The target is an antibiotic biosynthesis monooxygenase from a Clostridiales bacterium.

Target sequence: MLVLNVYYKVKPGKREEFYEAVAQSGVAEASRQEAGNIKYDYFRATDDPDLLLLIEHWKDQEAFDFHIQQPHFKELGSIKEEYVTDTNIMKLEG

Starting nanobody, numbered sequentially along the chain: QVQLQESGGGLVQAGGSLRLSCAASGSTLSNLNVGWYRQAPGKQREFVAISNKDYPVYAGSVKGRFTISRDNAKNTVYLQMNSLEPEDTAVYYCNVRKKGKLYWGQGTQVTVSA

All structures and binding changes here are computational predictions, not experimental observations.

## Variant 1: G35→E + Y55→W

The binder's G35 (CDR1) grazes target Q24, and its Y55 (CDR2) rests against target P71 and H72. Predicted affinity falls sharply, and no reliable pose emerges. Both replacements add bulk, so crowding is plausible at either site.

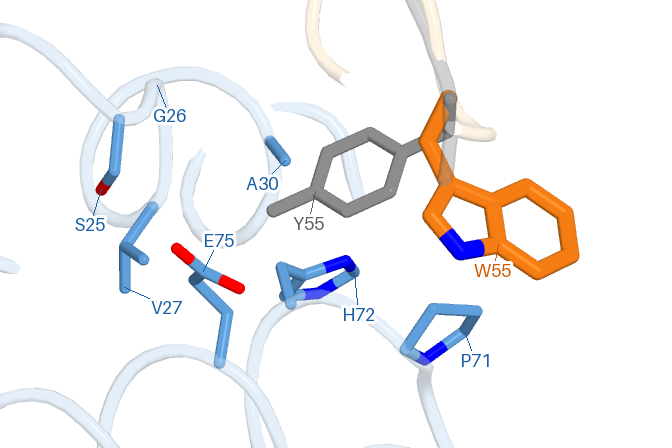
Y55→W laid onto the baseline pose near target P71, H72 and E75, with the old side chain gray, the new one orange and target residues blue. Each close-up shows one of several predicted models, with close polar atoms joined by dashes; the description keeps to bonds found in a majority of the models.

## Variant 2: N33→L + L102→F

In CDR1, N33 hydrogen-bonds through its backbone to target Q24, which L102 (CDR3) only brushes. The variant scores far below the baseline and has no dependable pose. Leucine may fit poorly in polar surroundings, or phenylalanine may be too large.

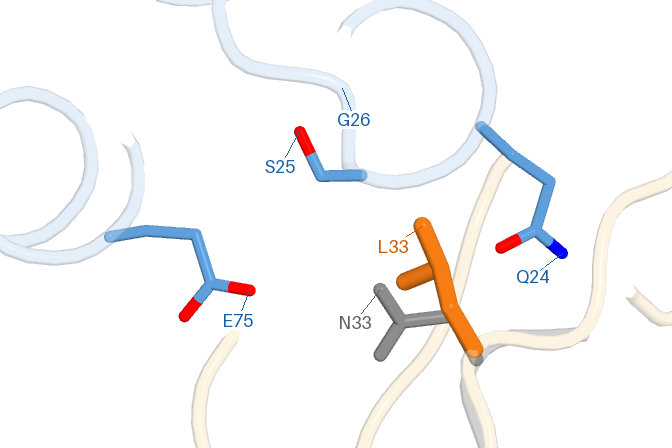
N33→L on the baseline pose, near target Q24, S25 and E75.

## Variant 3: G35→T + N95→K

G35 and CDR3's N95 both lie at the fringe of target Q24. The pair is computed to be strongly unfavorable, leaving the binding mode uncertain. There may be little room around Q24 for larger side chains.

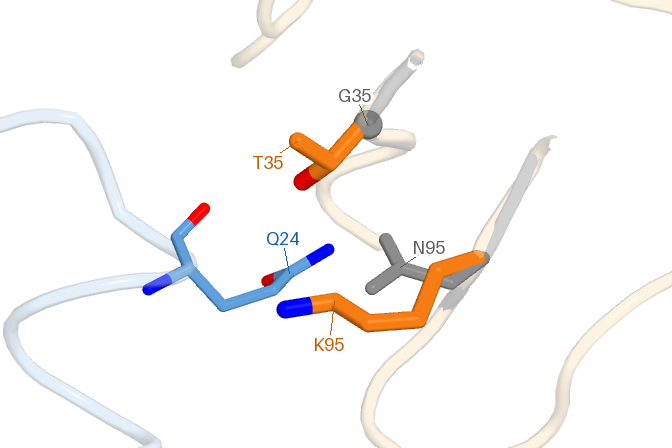
G35→T + N95→K on the baseline pose, beside target Q24.

## Variant 4: R97→Y + G100→S

In CDR3, R97 lies against target A21 and Q24 and hydrogen-bonds to Y83, while G100 skims target E17. These replacements are predicted to destabilize the complex greatly. With no trustworthy pose, lost arginine contacts and lost glycine flexibility both remain possible causes.

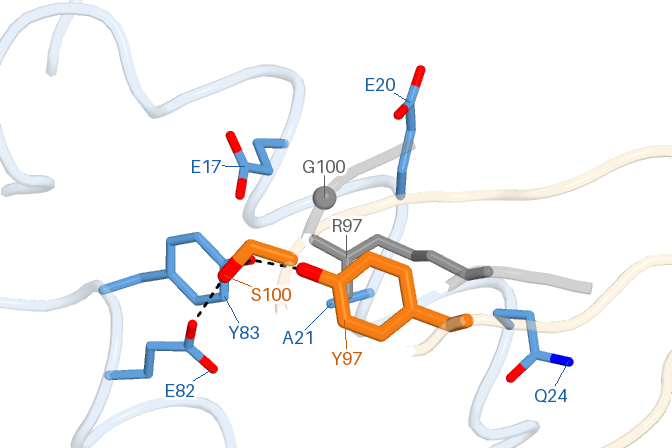
R97→Y + G100→S near target E17, A21, Q24 and Y83.

## Variant 5: N33→D + V57→S

N33 makes its backbone bond to target Q24, and V57 (CDR2) covers target G26, E29 and A30. A large drop in affinity is predicted, with no convincing pose. Serine offers less nonpolar surface, and aspartate brings negative charge toward a glutamate-rich face, so either could be responsible.

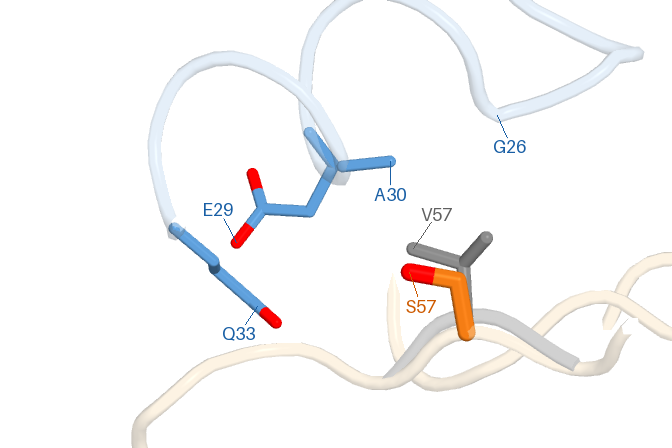
V57→S on the baseline pose, near target G26, E29 and A30.

## Variant 6: D54→G + R97→L

D54 (CDR2) sits near the like-charged target E75, and R97 touches target A21, Q24 and Y83. Predicted affinity is essentially unchanged, so the starting design remains the baseline.

G54 makes no lasting contact. L97 meets target A21, Q24, S25 and I79 but cannot bond to Y83. Relieved repulsion and new packing may offset that loss.

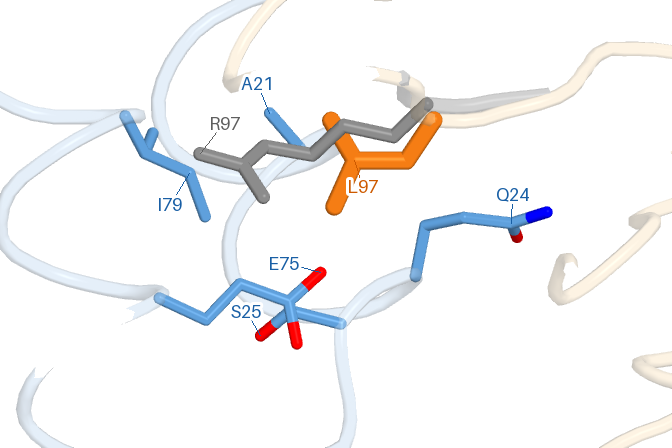
R97→L near target A21, Q24, S25 and I79, with the old binder laid onto the new pose.

## Variant 7: I50→L + D54→I

I50 (CDR2) presses on target Q24 and S25, and D54 is close to target E75. The variant scores well below the baseline and lacks a credible pose. Any benefit of removing the charge is apparently outweighed, perhaps by leucine's different branching or isoleucine's fit in the loop.

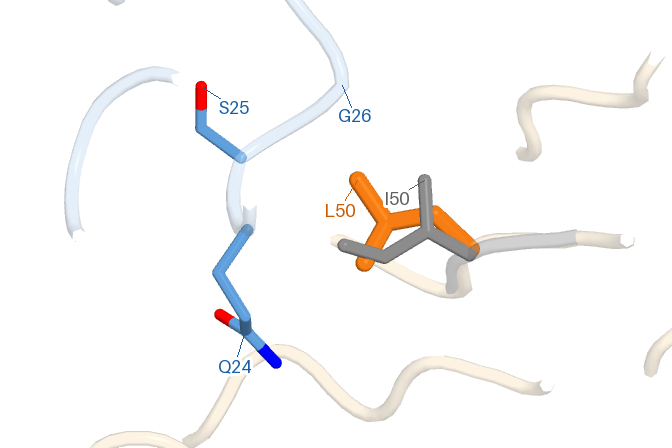
I50→L on the baseline pose, near target Q24, S25 and G26.

## Variant 8: V34→Y + G100→T

V34 (CDR1) has only marginal contact with target Q24, as G100 does with target E17. The changes are expected to reduce affinity severely, and the pose is unresolved. Position 34 usually points into a nanobody's core, where tyrosine may not fit, and threonine could strain CDR3.

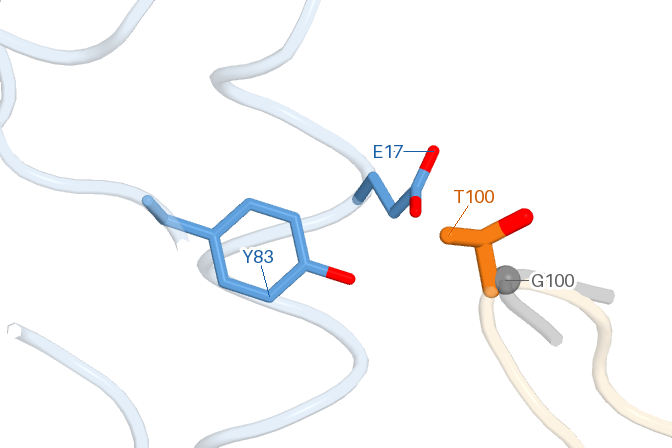
G100→T on the baseline pose, near target E17 and Y83.

## Variant 9: Y58→A + R97→F

Y58 (CDR2) bonds through its backbone to target Q33, while R97 contacts target A21, Q24 and Y83. This pair is predicted to stabilize the complex and becomes the baseline.

A58 keeps the bond, which needs no side chain. F97 gives up the Y83 bond but spreads over target E17, E20, A21 and Q24. Binder N33 and Y55 also gain hydrogen bonds to the backbones of target Q24 and S25, respectively. A flat ring on this helix is a likely source of the gain, though alanine may contribute.

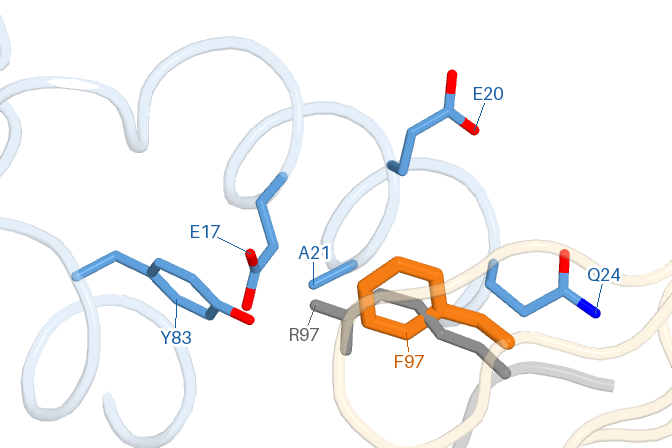
R97→F among target E17, E20, A21, Q24 and Y83.

## Variant 10: P56→D + G100→H

P56 (CDR2) has no persistent target contact, and G100 just reaches target E17. Predicted affinity falls relative to the new baseline.

D56 also makes no steady contact, while H100 hydrogen-bonds to target E17, E82 and Y83. Binder Y55, however, loses contact with target V27, A30 and E75. The new CDR3 bonds may come at the expense of CDR2's fit.

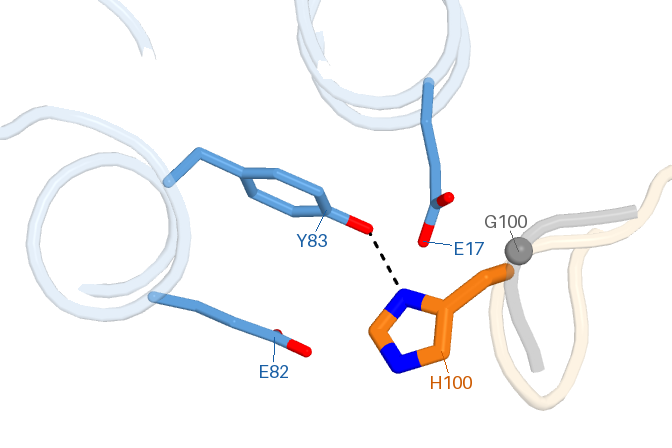
G100→H near target E17, E82 and Y83.

## Variant 11: L29→I + G100→H

L29 (CDR1) does not engage the target consistently, and G100 is at the edge of target E17. The combination is computed to be unfavorable.

I29 stays clear of the target, and H100 again bonds to target E17, E82 and Y83. The contacts do not explain the decline, but two losses sharing histidine cast suspicion on it.

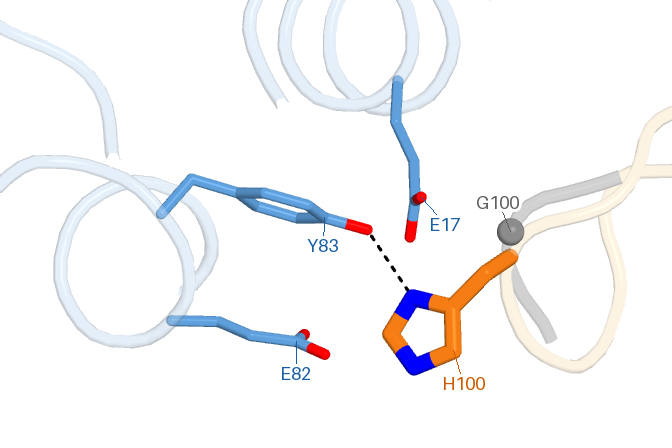
G100→H beside target E17, E82 and Y83.

## Variant 12: I50→V + P56→D

I50 lies on target Q24 and S25, while P56 has no steady partner. The replacements are expected to enhance affinity, and both carry forward into the baseline.

V50 touches only S25, and D56 makes no lasting contact. Binder V57 gains packing on target G26, L102 meets target Q24, and the backbone of framework G60 bonds to target E29. Binder N33 and N52 lose their bonds to the target backbone. The smaller valine may let the surfaces settle differently, although replacing proline could also relax CDR2.

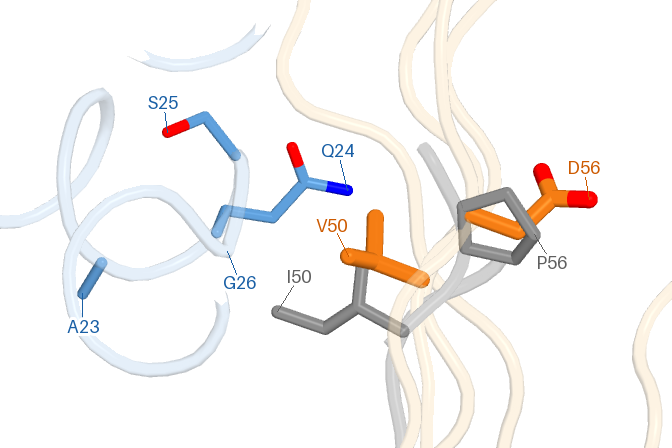
I50→V + P56→D, with target A23, Q24, S25 and G26.

## Variant 13: F97→Y + G100→Y

F97 covers target E20, A21 and Q24, and G100 lightly touches target E17 and Y83. The variant scores far below the baseline.

Y97 bonds to Y83 but leaves E20. Y100 bonds to target E82 and leans on E82 and Y83. Once more, added hydrogen bonds bring no predicted benefit, possibly because the ring at 97 shifts or the loop needs glycine.

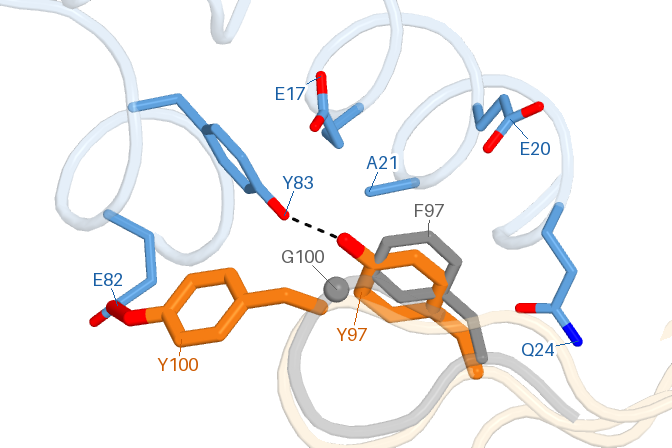
F97→Y + G100→Y near target E20, Q24, E82 and Y83.

## Variant 14: N33→Y + A58→I

N33 now touches target S25 and bonds to target E75 and, through its backbone, Q24. A58's backbone bonds to target Q33. Together the replacements are predicted to destabilize the complex strongly.

I58 retains its bond. Y33 lies against Q24, S25 and E75 and still bonds to E75, but the backbone bond to Q24 disappears. Binder G60 loses target E29, and binder D54 again approaches E75. The added bulk may displace the nanobody.

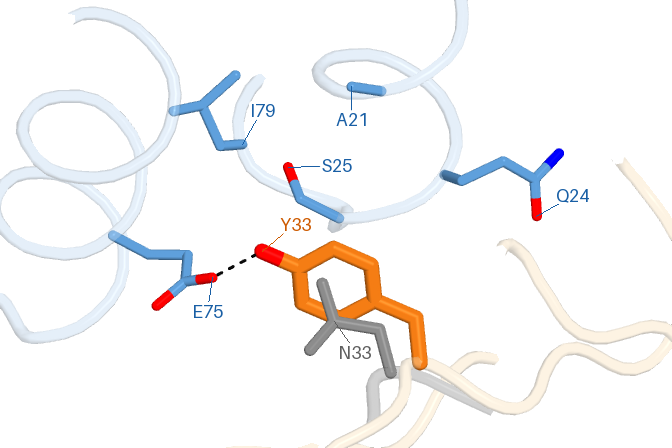
N33→Y near target Q24, S25 and E75.

## Variant 15: V50→I + G100→S

V50 rests on target S25, and G100 grazes target E17 and Y83. Predicted affinity falls steeply.

I50 contacts target Q24 and G26, and S100 bonds to E17. Binder N33 and N52 regain their bonds to the target backbone, but the N33 bond to target E75 and the backbone bonds from N33 and G60 vanish. This largely reverses the rearrangement in variant 12, suggesting that size at 50 influences the seating. Serine may share the blame.

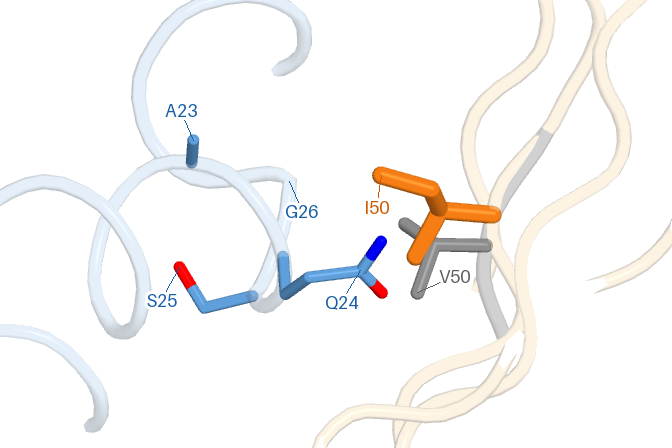
V50→I beside target A23, Q24, S25 and G26.

## Variant 16: Y55→F + N95→S

Y55 bonds to the backbone of target S25 and lies against P71, H72 and E75. N95 bonds to target Q24. The pair is expected to reduce affinity.

S95 preserves the Q24 bond. F55 keeps the packing and adds target G26 and A30, but has no hydroxyl for S25. Binder N33 also loses its bonds to Q24 and E75. The missing hydroxyl is a plausible cause, though it is not tested alone.

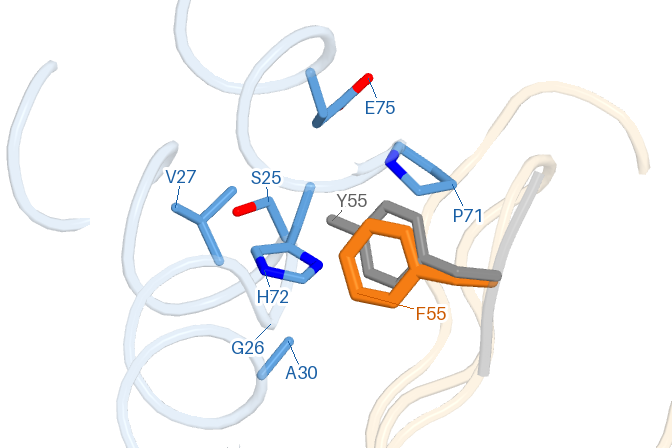
Y55→F near target S25, A30, P71, H72 and E75.

## What the predictions favor

The best design is variant 12, which carries I50→V + P56→D + Y58→A + R97→F. It scores far above the starting nanobody, and its interface is modelled with moderate confidence.

Final sequence: QVQLQESGGGLVQAGGSLRLSCAASGSTLSNLNVGWYRQAPGKQREFVAVSNKDYDVAAGSVKGRFTISRDNAKNTVYLQMNSLEPEDTAVYYCNVFKKGKLYWGQGTQVTVSA

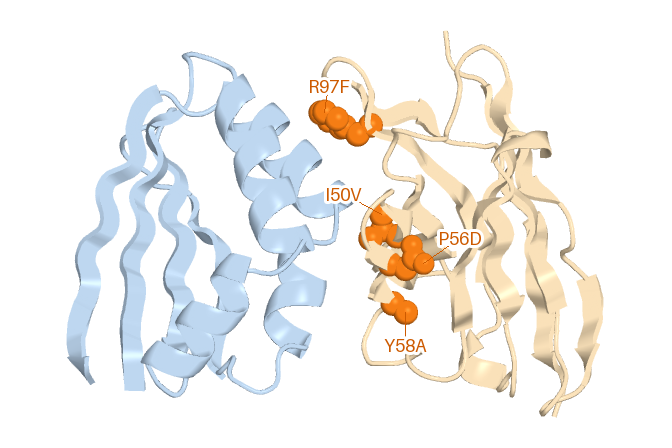
The final complex, with the target pale blue, the binder pale orange and side chains that differ from the start as orange spheres.

The modelled interface centers on the target stretch from E20 to Q33, with a second patch at P71, H72 and E75. Because replacements come in pairs, individual preferences are inferences.

The predictions favor nonpolar packing along that stretch: phenylalanine at binder 97 over E20, A21 and Q24, small valines at 50 and 57, and framework F47 against E29. They favor asparagines at 33 and 95 around target Q24, and tyrosine at 55 to reach both the S25 backbone and the second patch. Binder positions 58 and 60 bond through their backbones, and alanine and glycine suffice there.

The predictions argue against added bulk at binder 33 to 35, tyrosine at 97 and any replacement tried at G100. Every variant altering that glycine scores lower, even when it adds hydrogen bonds to target E17, E82 or Y83.